# A nanobody against a toad fatty acid-binding protein

The surface this nanobody covers, on the heart-like fatty acid-binding protein of Bufo, combines a helix with neighbouring loops and strands. It offers a mixture of hydrophobic and polar side chains. Every structure and binding effect described here is a prediction from computer-built interfaces, and none has been measured.

The target sequence: MGDALVGTWKLTENSDDYIKFLEELGVNFTIRQAVSSLKPDEIISKNGDEWSINTLSTFKNTELKFKLDEEFDEITADGRKVKSEMTCKDGVLLQKQTWDGKECAITREVKDSRLMTTCMIGDVKCVRIYDKK

The starting nanobody: QVQLVESGGGSVQPGGSLRLSCVVSGYTSGVVYMGWFRQVPGKGLEWVSGIIRKEDDKYYADSVKGRFTISQDNAKNTVYLQMNSLKPEDTAMYYCAAVRYDEREQKLYDYWGKGTQVTVSS

The two are predicted to dock like this:
């Protein structure tokens, strides 16, 4: 399902741990300071079994198109070339990324009409909250 | 290419003020963020302040909040750091840095100036 995720969302809350998450991804010091200052929009849509997530920011716009439970190639906003797979269970969209023997996870779910995004790598976890535009 | 030239460093007594300037030139379209960083010899690089160019959103490290002010003048392609109530621990080489988005390569790049020295001592 995951229909509650569909919509246009604006970042309104960002955990202080986001910089630590970016550091674990290998993002350099200058760029992670810059990226952590952004308040992007996320546009999540579905057309049949194809999902789209568009991230709109002052720095760059990215688009993911995918089907659930199907691995795909992704070039991340920070420049990693990863294998990604999306699964959706009980309204939670889980994105797993793997590259160079490393992995990270991003979950997206709607709680109290807010989009809660959780980013995880190793022991580092950060939460980012978006509100409906 | 983006070039950054800092100026305005110098020596002051504790409690004094300095204003740093950073002139940005070259291929400045796509520069989305400007920041001030500092380094004490023998210590790591520390982020001081940053500004999102388009939105004029300003951010500060806790160690300088209330004392330092970042600003920009887009007509002059210049970013400033007003440093008030300076303390000996503010002594450092101060660098201006820019982050630019390159549409062709779909990558973010950072660019750095050569720095300007700030010394706070009695």

Residues are numbered sequentially along each chain, without an antibody numbering scheme. Each step swaps residues in the binder and is compared with the best design so far.

## The two ends of the helix

The first step changes tyrosine 59 to glutamate and aspartate 110 to glutamate. Tyr59 rests on the target's Ser37 and hydrogen-bonds to its backbone, while Asp110 bonds to the target's Asn28 and Thr30. Would you say predicted affinity goes up or down?

Neither direction, it seems, so the starting design stays. Glu110 reaches the target's Ile31 and the backbone of Thr30, but the bonds to Asn28 and Ser37 disappear, as do two made by other binder residues. Gains and losses may roughly cancel.

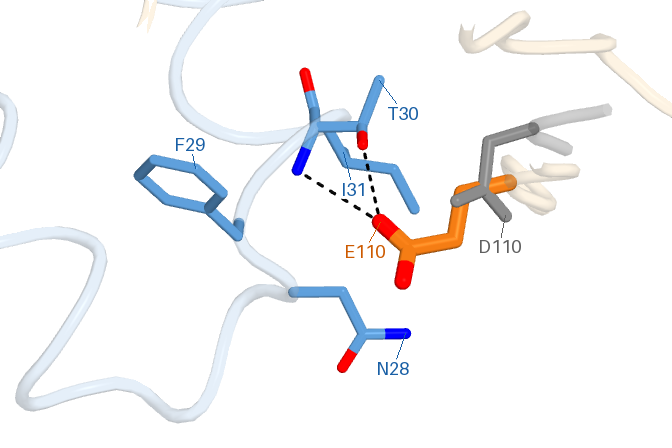
Aspartate 110 to glutamate beside Asn28, Phe29, Thr30 and Ile31, with the old side chain gray, the new one orange and target residues blue. These views use one predicted model apiece and draw its polar contacts as dashes; the text follows the consensus of the predictions, so the two can differ.

Next comes lysine in place of tyrosine 109, a CDR3 residue that only grazes the target's Ile31. Is this expected to enhance or reduce affinity?

It is expected to enhance it, and Lys109 is carried forward. The lysine is just as peripheral, but the binder's Glu103 gains a salt bridge to the target's Lys60, Val99 meets the target's Phe59, and Gln106 meets its Ile75. The benefit is probably indirect, through the way CDR3 settles.

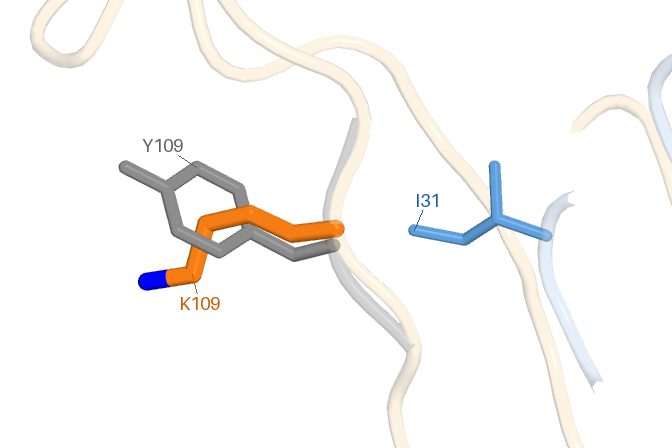
Tyrosine 109 to lysine near the target's Ile31.

## The helix face and adjoining loops

This step changes tyrosine 33 to tryptophan and arginine 100 to leucine. Tyr33 lies against the target's Gln33 and Ala34, and Arg100 brushes its Phe59. Does the pair weaken predicted binding?

No, it strengthens it, and both swaps are kept. Trp33 retains the helix contacts, extends to Phe59 and hydrogen-bonds to the target's Ser37, while Leu100 stays marginal. The larger ring plausibly covers more hydrophobic surface, though the two effects cannot be separated.

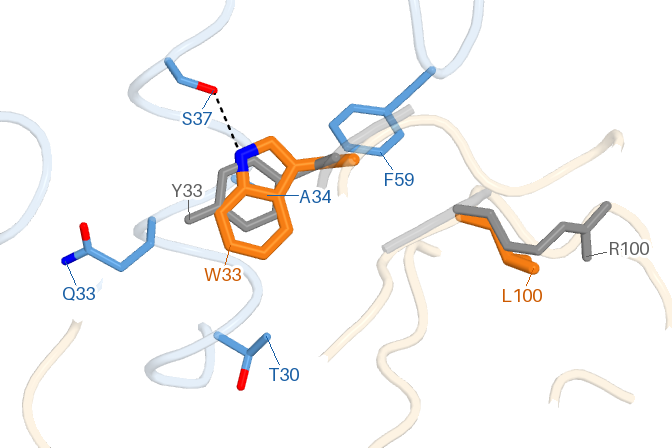
Tyrosine 33 to tryptophan and arginine 100 to leucine, with the target's Thr30, Gln33, Ala34, Ser37 and Phe59.

Now the binder's tyrosine 59, still bonded to the target's Ser37 backbone, becomes asparagine. Which way do you think predicted affinity moves?

Neither way appreciably, and the swap is left behind. Asn59 hardly reaches Ser37, and the binder's Trp33 and Glu55 lose their hydrogen bonds to the target's Ser37 and Thr58. These bonds may be worth little, perhaps because water can replace them.

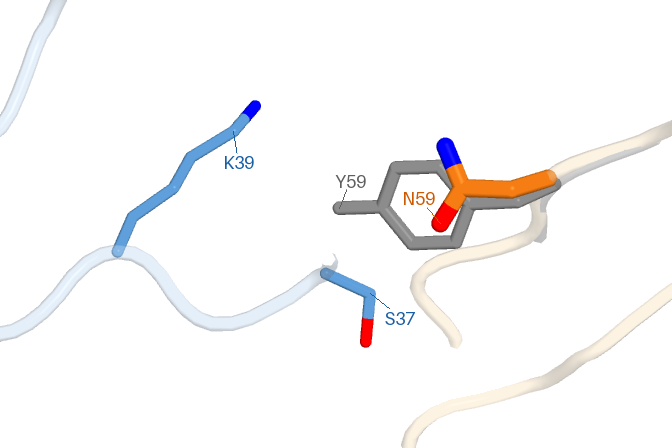
Tyrosine 59 to asparagine near the target's Ser37 and Lys39.

The binder's Val99 nestles among the target's Ile31, Ala34 and Phe59. Should valine 99 to isoleucine be expected to enhance or reduce affinity?

The expectation is a reduction, so valine stays. Ile99 touches Thr30 and Ile31 but leaves Ala34 and Phe59, and the binder's Val32 and Trp33 also lose contacts. The space seems too snug for even one extra carbon.

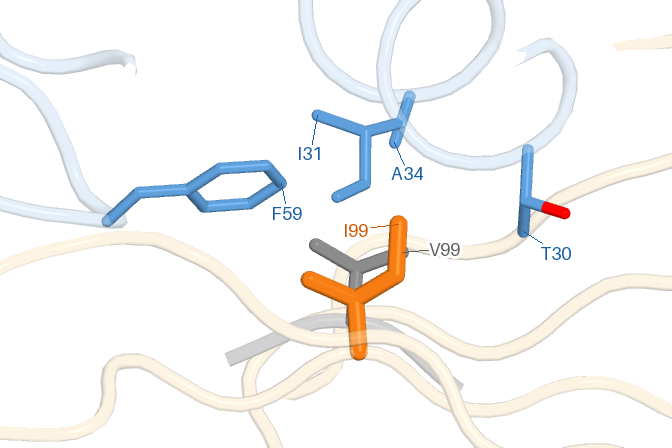
Valine 99 to isoleucine among the target's Thr30, Ile31, Ala34 and Phe59.

In CDR2, Ile52 leans on the target's Leu38 and Thr58. Does isoleucine 52 to aspartate weaken modelled binding?

No, it looks unaffected, and the best design so far is unchanged. Asp52 gives up Leu38 and hydrogen-bonds to Thr58, while the binder's Glu55 loses its bond to that threonine. This looks like an even trade.

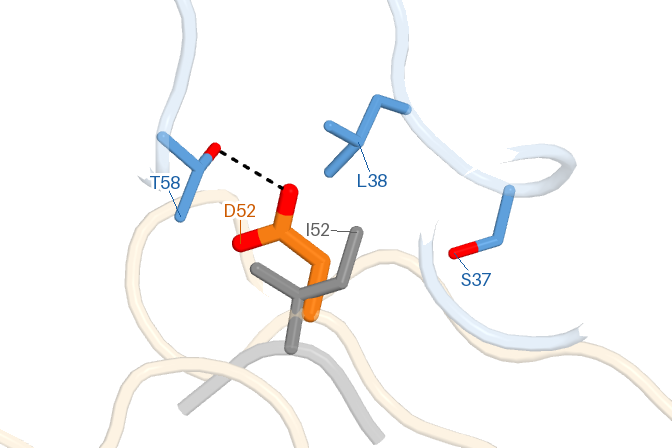
Isoleucine 52 to aspartate beside the target's Ser37, Leu38 and Thr58.

Another step changes tyrosine 59 to serine, removing the ring that lies on the target's Ser37. What is your guess for predicted affinity, up or down?

Apparently neither, and tyrosine remains. Ser59 makes no lasting contact, and the binder's Trp33 again loses its bond to Ser37. Together with the asparagine result, this suggests that position 59 contributes little.

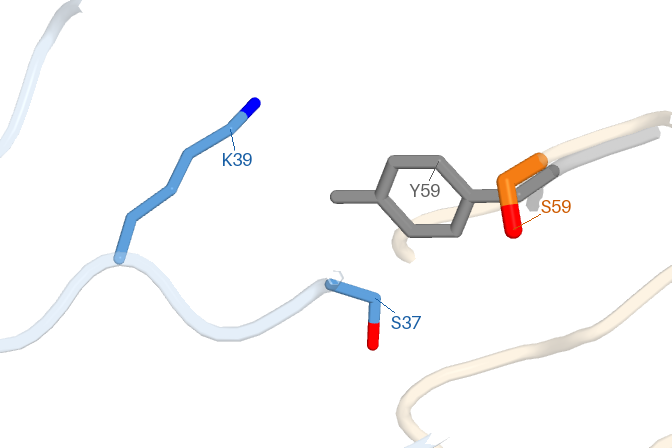
Tyrosine 59 to serine near the target's Ser37 and Lys39.

## CDR3 and its neighbours at the interface

The binder's Lys109 only skims the target's Ile31. Is lysine 109 to proline expected to raise or lower affinity?

It is expected to lower it, so lysine stays. Pro109 has no consistent contact, and the binder's Val32, Trp33 and Ile52 each lose an interaction. Proline restricts the backbone and lacks an amide hydrogen, so it may reshape CDR3 and disturb the neighbouring loops.

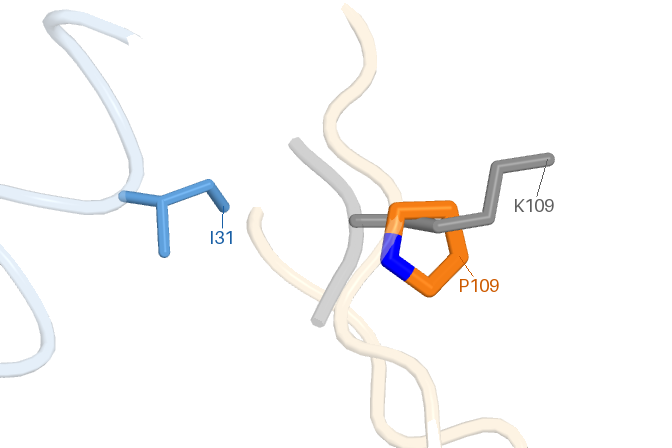
Lysine 109 to proline near the target's Ile31.

Three swaps come together: valine 32 to alanine, isoleucine 52 to tyrosine and lysine 107 to arginine. On the target, Val32 touches Thr58 and Phe59, Ile52 touches Leu38 and Thr58, and Lys107 skirts Ala77, Asp78 and Gly79. Do they weaken predicted binding?

No, they strengthen it, and all three are carried forward. Ala32 and Arg107 keep their predecessors' contacts. Tyr52 hydrogen-bonds to the backbone of the target's Ala34, Ser37 and Leu38 and also lies against Thr58 and Phe59, while the binder's Trp33 and Tyr59 lose their bonds to Ser37. A ring tipped with a hydroxyl seems suited to this niche at the helix end, although no variant isolates its contribution.

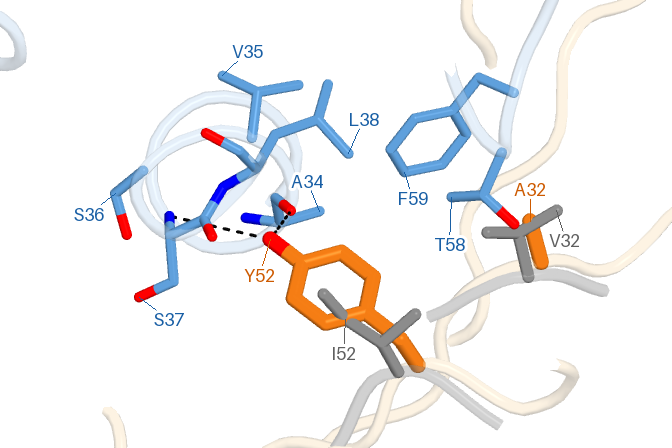
Isoleucine 52 to tyrosine and valine 32 to alanine, with the target's Ala34 through Leu38, Thr58 and Phe59.

The next step changes tyrosine 52 to arginine, in that niche, and tyrosine 59 to tryptophan, against the target's Ser37. Would you expect affinity to go up or down?

Down, in the prediction, and neither is kept. Trp59 still rests on Ser37, but Arg52 makes only glancing contacts, one with the target's like-charged Lys39. Losing the backbone bonds of Tyr52 is a likely cause, though Trp59 may share the blame.

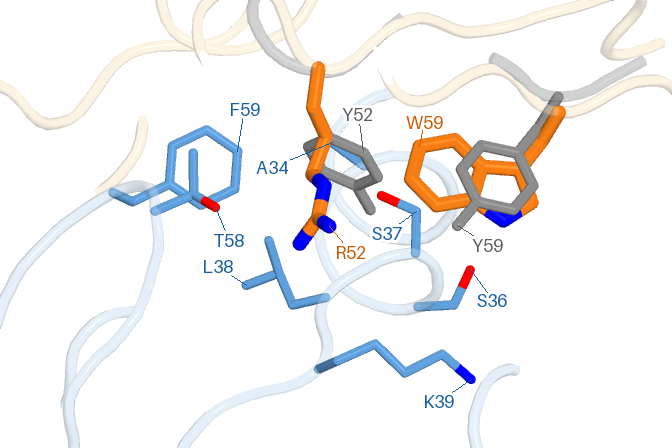
Tyrosine 52 to arginine and tyrosine 59 to tryptophan, with the target's Ala34, Ser36 through Lys39, Thr58 and Phe59.

Back among the target's Ile31, Ala34 and Phe59, valine 99 becomes phenylalanine. Is that expected to enhance or reduce affinity?

A large reduction is expected, and valine stays. Phe99 loses Ile31, and the binder's Tyr52 loses its contact with Ala34 and its bond to the target's Ser37. As with isoleucine, added bulk probably pushes the surrounding contacts apart.

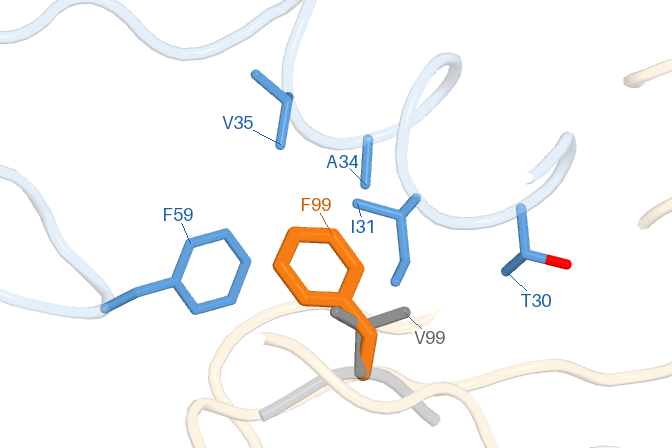
Valine 99 to phenylalanine among the target's Thr30, Ile31, Ala34, Val35 and Phe59.

## Across the three binding loops

Consider tyrosine 52 to alanine, tyrosine 101 to tryptophan and aspartate 110 to methionine. Tyr52 fills the niche at the helix end, Tyr101 lies along the target's Lys60, and Asp110 bonds to its Asn28 and Thr30. Does this weaken predicted binding?

Yes, greatly, and the set is dropped. Trp101 keeps Lys60, but Ala52 scarcely reaches Ser37 and Met110 makes no hydrogen bonds. Losing polar anchors at both ends of the helix probably outweighs a new salt bridge from the binder's Asp57 to the target's Lys39.

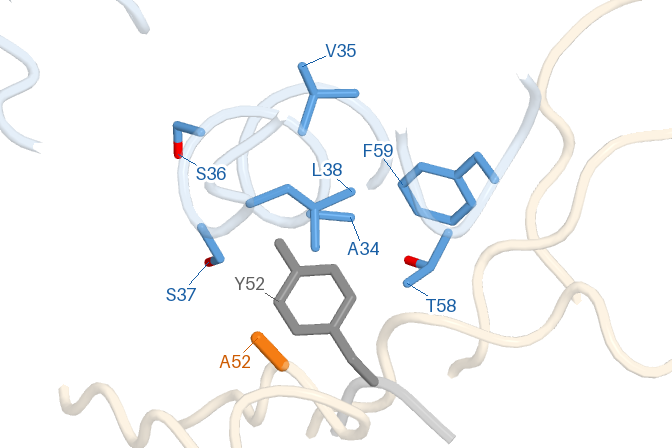
Tyrosine 52 to alanine, with the target's Ala34 through Leu38, Thr58 and Phe59.

Now come alanine 32 to valine, tryptophan 33 to tyrosine and arginine 107 to leucine. On the target, Ala32 touches Thr58 and Phe59, Trp33 covers Gln33, Ala34 and Phe59, and Arg107 brushes Ala77 through Gly79. In your view, does predicted affinity rise or fall?

It falls sharply, so the best design so far stands. Val32 keeps both contacts, Tyr33 loses Gln33, and Leu107 settles on Gly79. The binder's unchanged Tyr52 loses two backbone bonds, hinting that its fit depends on CDR1, although the leucine could also matter.

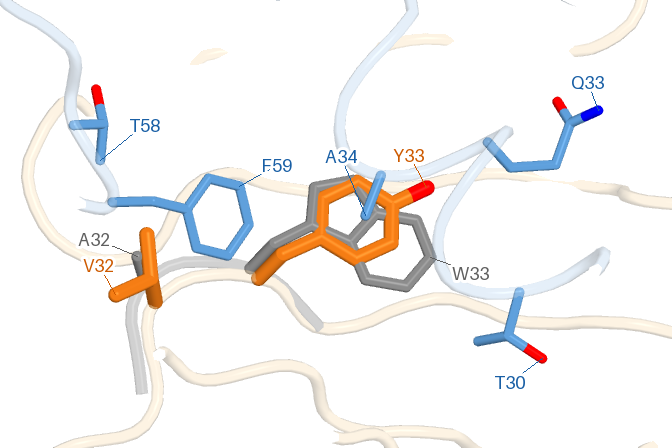
Tryptophan 33 to tyrosine and alanine 32 to valine, with the target's Thr30, Gln33, Ala34, Thr58 and Phe59.

This step changes tyrosine 59 to serine, tyrosine 101 to lysine and arginine 107 to histidine. The old residues respectively meet the target's Ser37, its Lys60 and the fringe of Ala77 through Gly79. Is the expected effect on affinity an enhancement or a reduction?

A large reduction is expected, and none is kept. All three new side chains make only faint contact, and Lys101 leaves Lys60, possibly through charge repulsion. Ser59 alone was tolerated in an earlier design, which points tentatively to the CDR3 swaps.

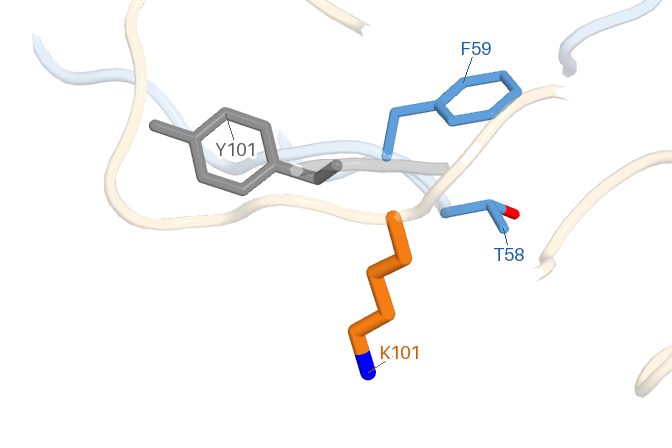
Tyrosine 101 to lysine near the target's Thr58 and Phe59, with the old binder laid onto the new pose.

Take tyrosine 52 to histidine with valine 99 to asparagine. Tyr52 bonds to the target's backbone at the helix end, and Val99 sits among its Ile31, Ala34 and Phe59. Do these swaps weaken predicted binding?

Yes, severely, and both are discarded. The variant cannot be placed reliably on the target, so no contacts explain the result. Histidine's shorter reach and a polar amide in a hydrophobic spot are both plausible causes.

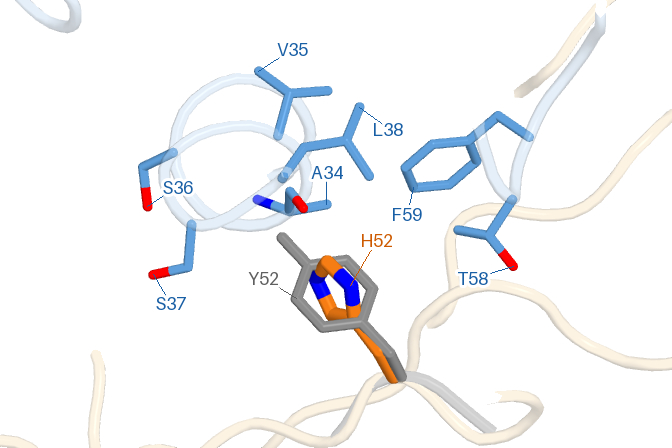
Tyrosine 52 to histidine, with the variant laid onto the earlier design's pose beside the target's Ala34 through Leu38, Thr58 and Phe59.

## What this target wants

The best design overall carries Ala32, Trp33, Tyr52, Leu100, Arg107 and Lys109. Its interface is modelled with confidence, and it is predicted to bind far better than the start.

Its sequence: QVQLVESGGGSVQPGGSLRLSCVVSGYTSGVAWMGWFRQVPGKGLEWVSGIYRKEDDKYYADSVKGRFTISQDNAKNTVYLQMNSLKPEDTAMYYCAAVLYDEREQRLKDYWGKGTQVTVSS

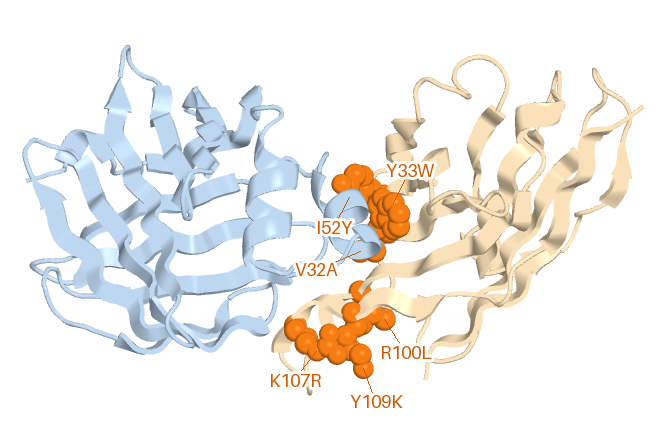
The whole final complex, with the target pale blue, the binder pale orange and side chains that differ from the start as orange spheres.

The predictions favor close hydrophobic packing around the target's Ile31, Ala34 and Phe59, with a compact valine at binder position 99 and a broad tryptophan at 33 beside a small alanine at 32. They favor hydrogen bonds at both ends of the helix, from the binder's Tyr52 to the target backbone and from Asp110 to Asn28 and Thr30. The target's Lys60 is met by an aromatic ring at binder position 101 and an acid at 103. The binder's untested framework residues Phe37, Leu45, Trp47 and Trp112 cover the target's Phe29, Thr30 and Gln33.

Binder position 59 appears tolerant, while 109 favors lysine despite scant contact. The predictions argue against extra bulk at 99 and proline at 109. Less certainly, because those swaps came in groups, they also discourage replacing Tyr52 or placing a positive charge at 101.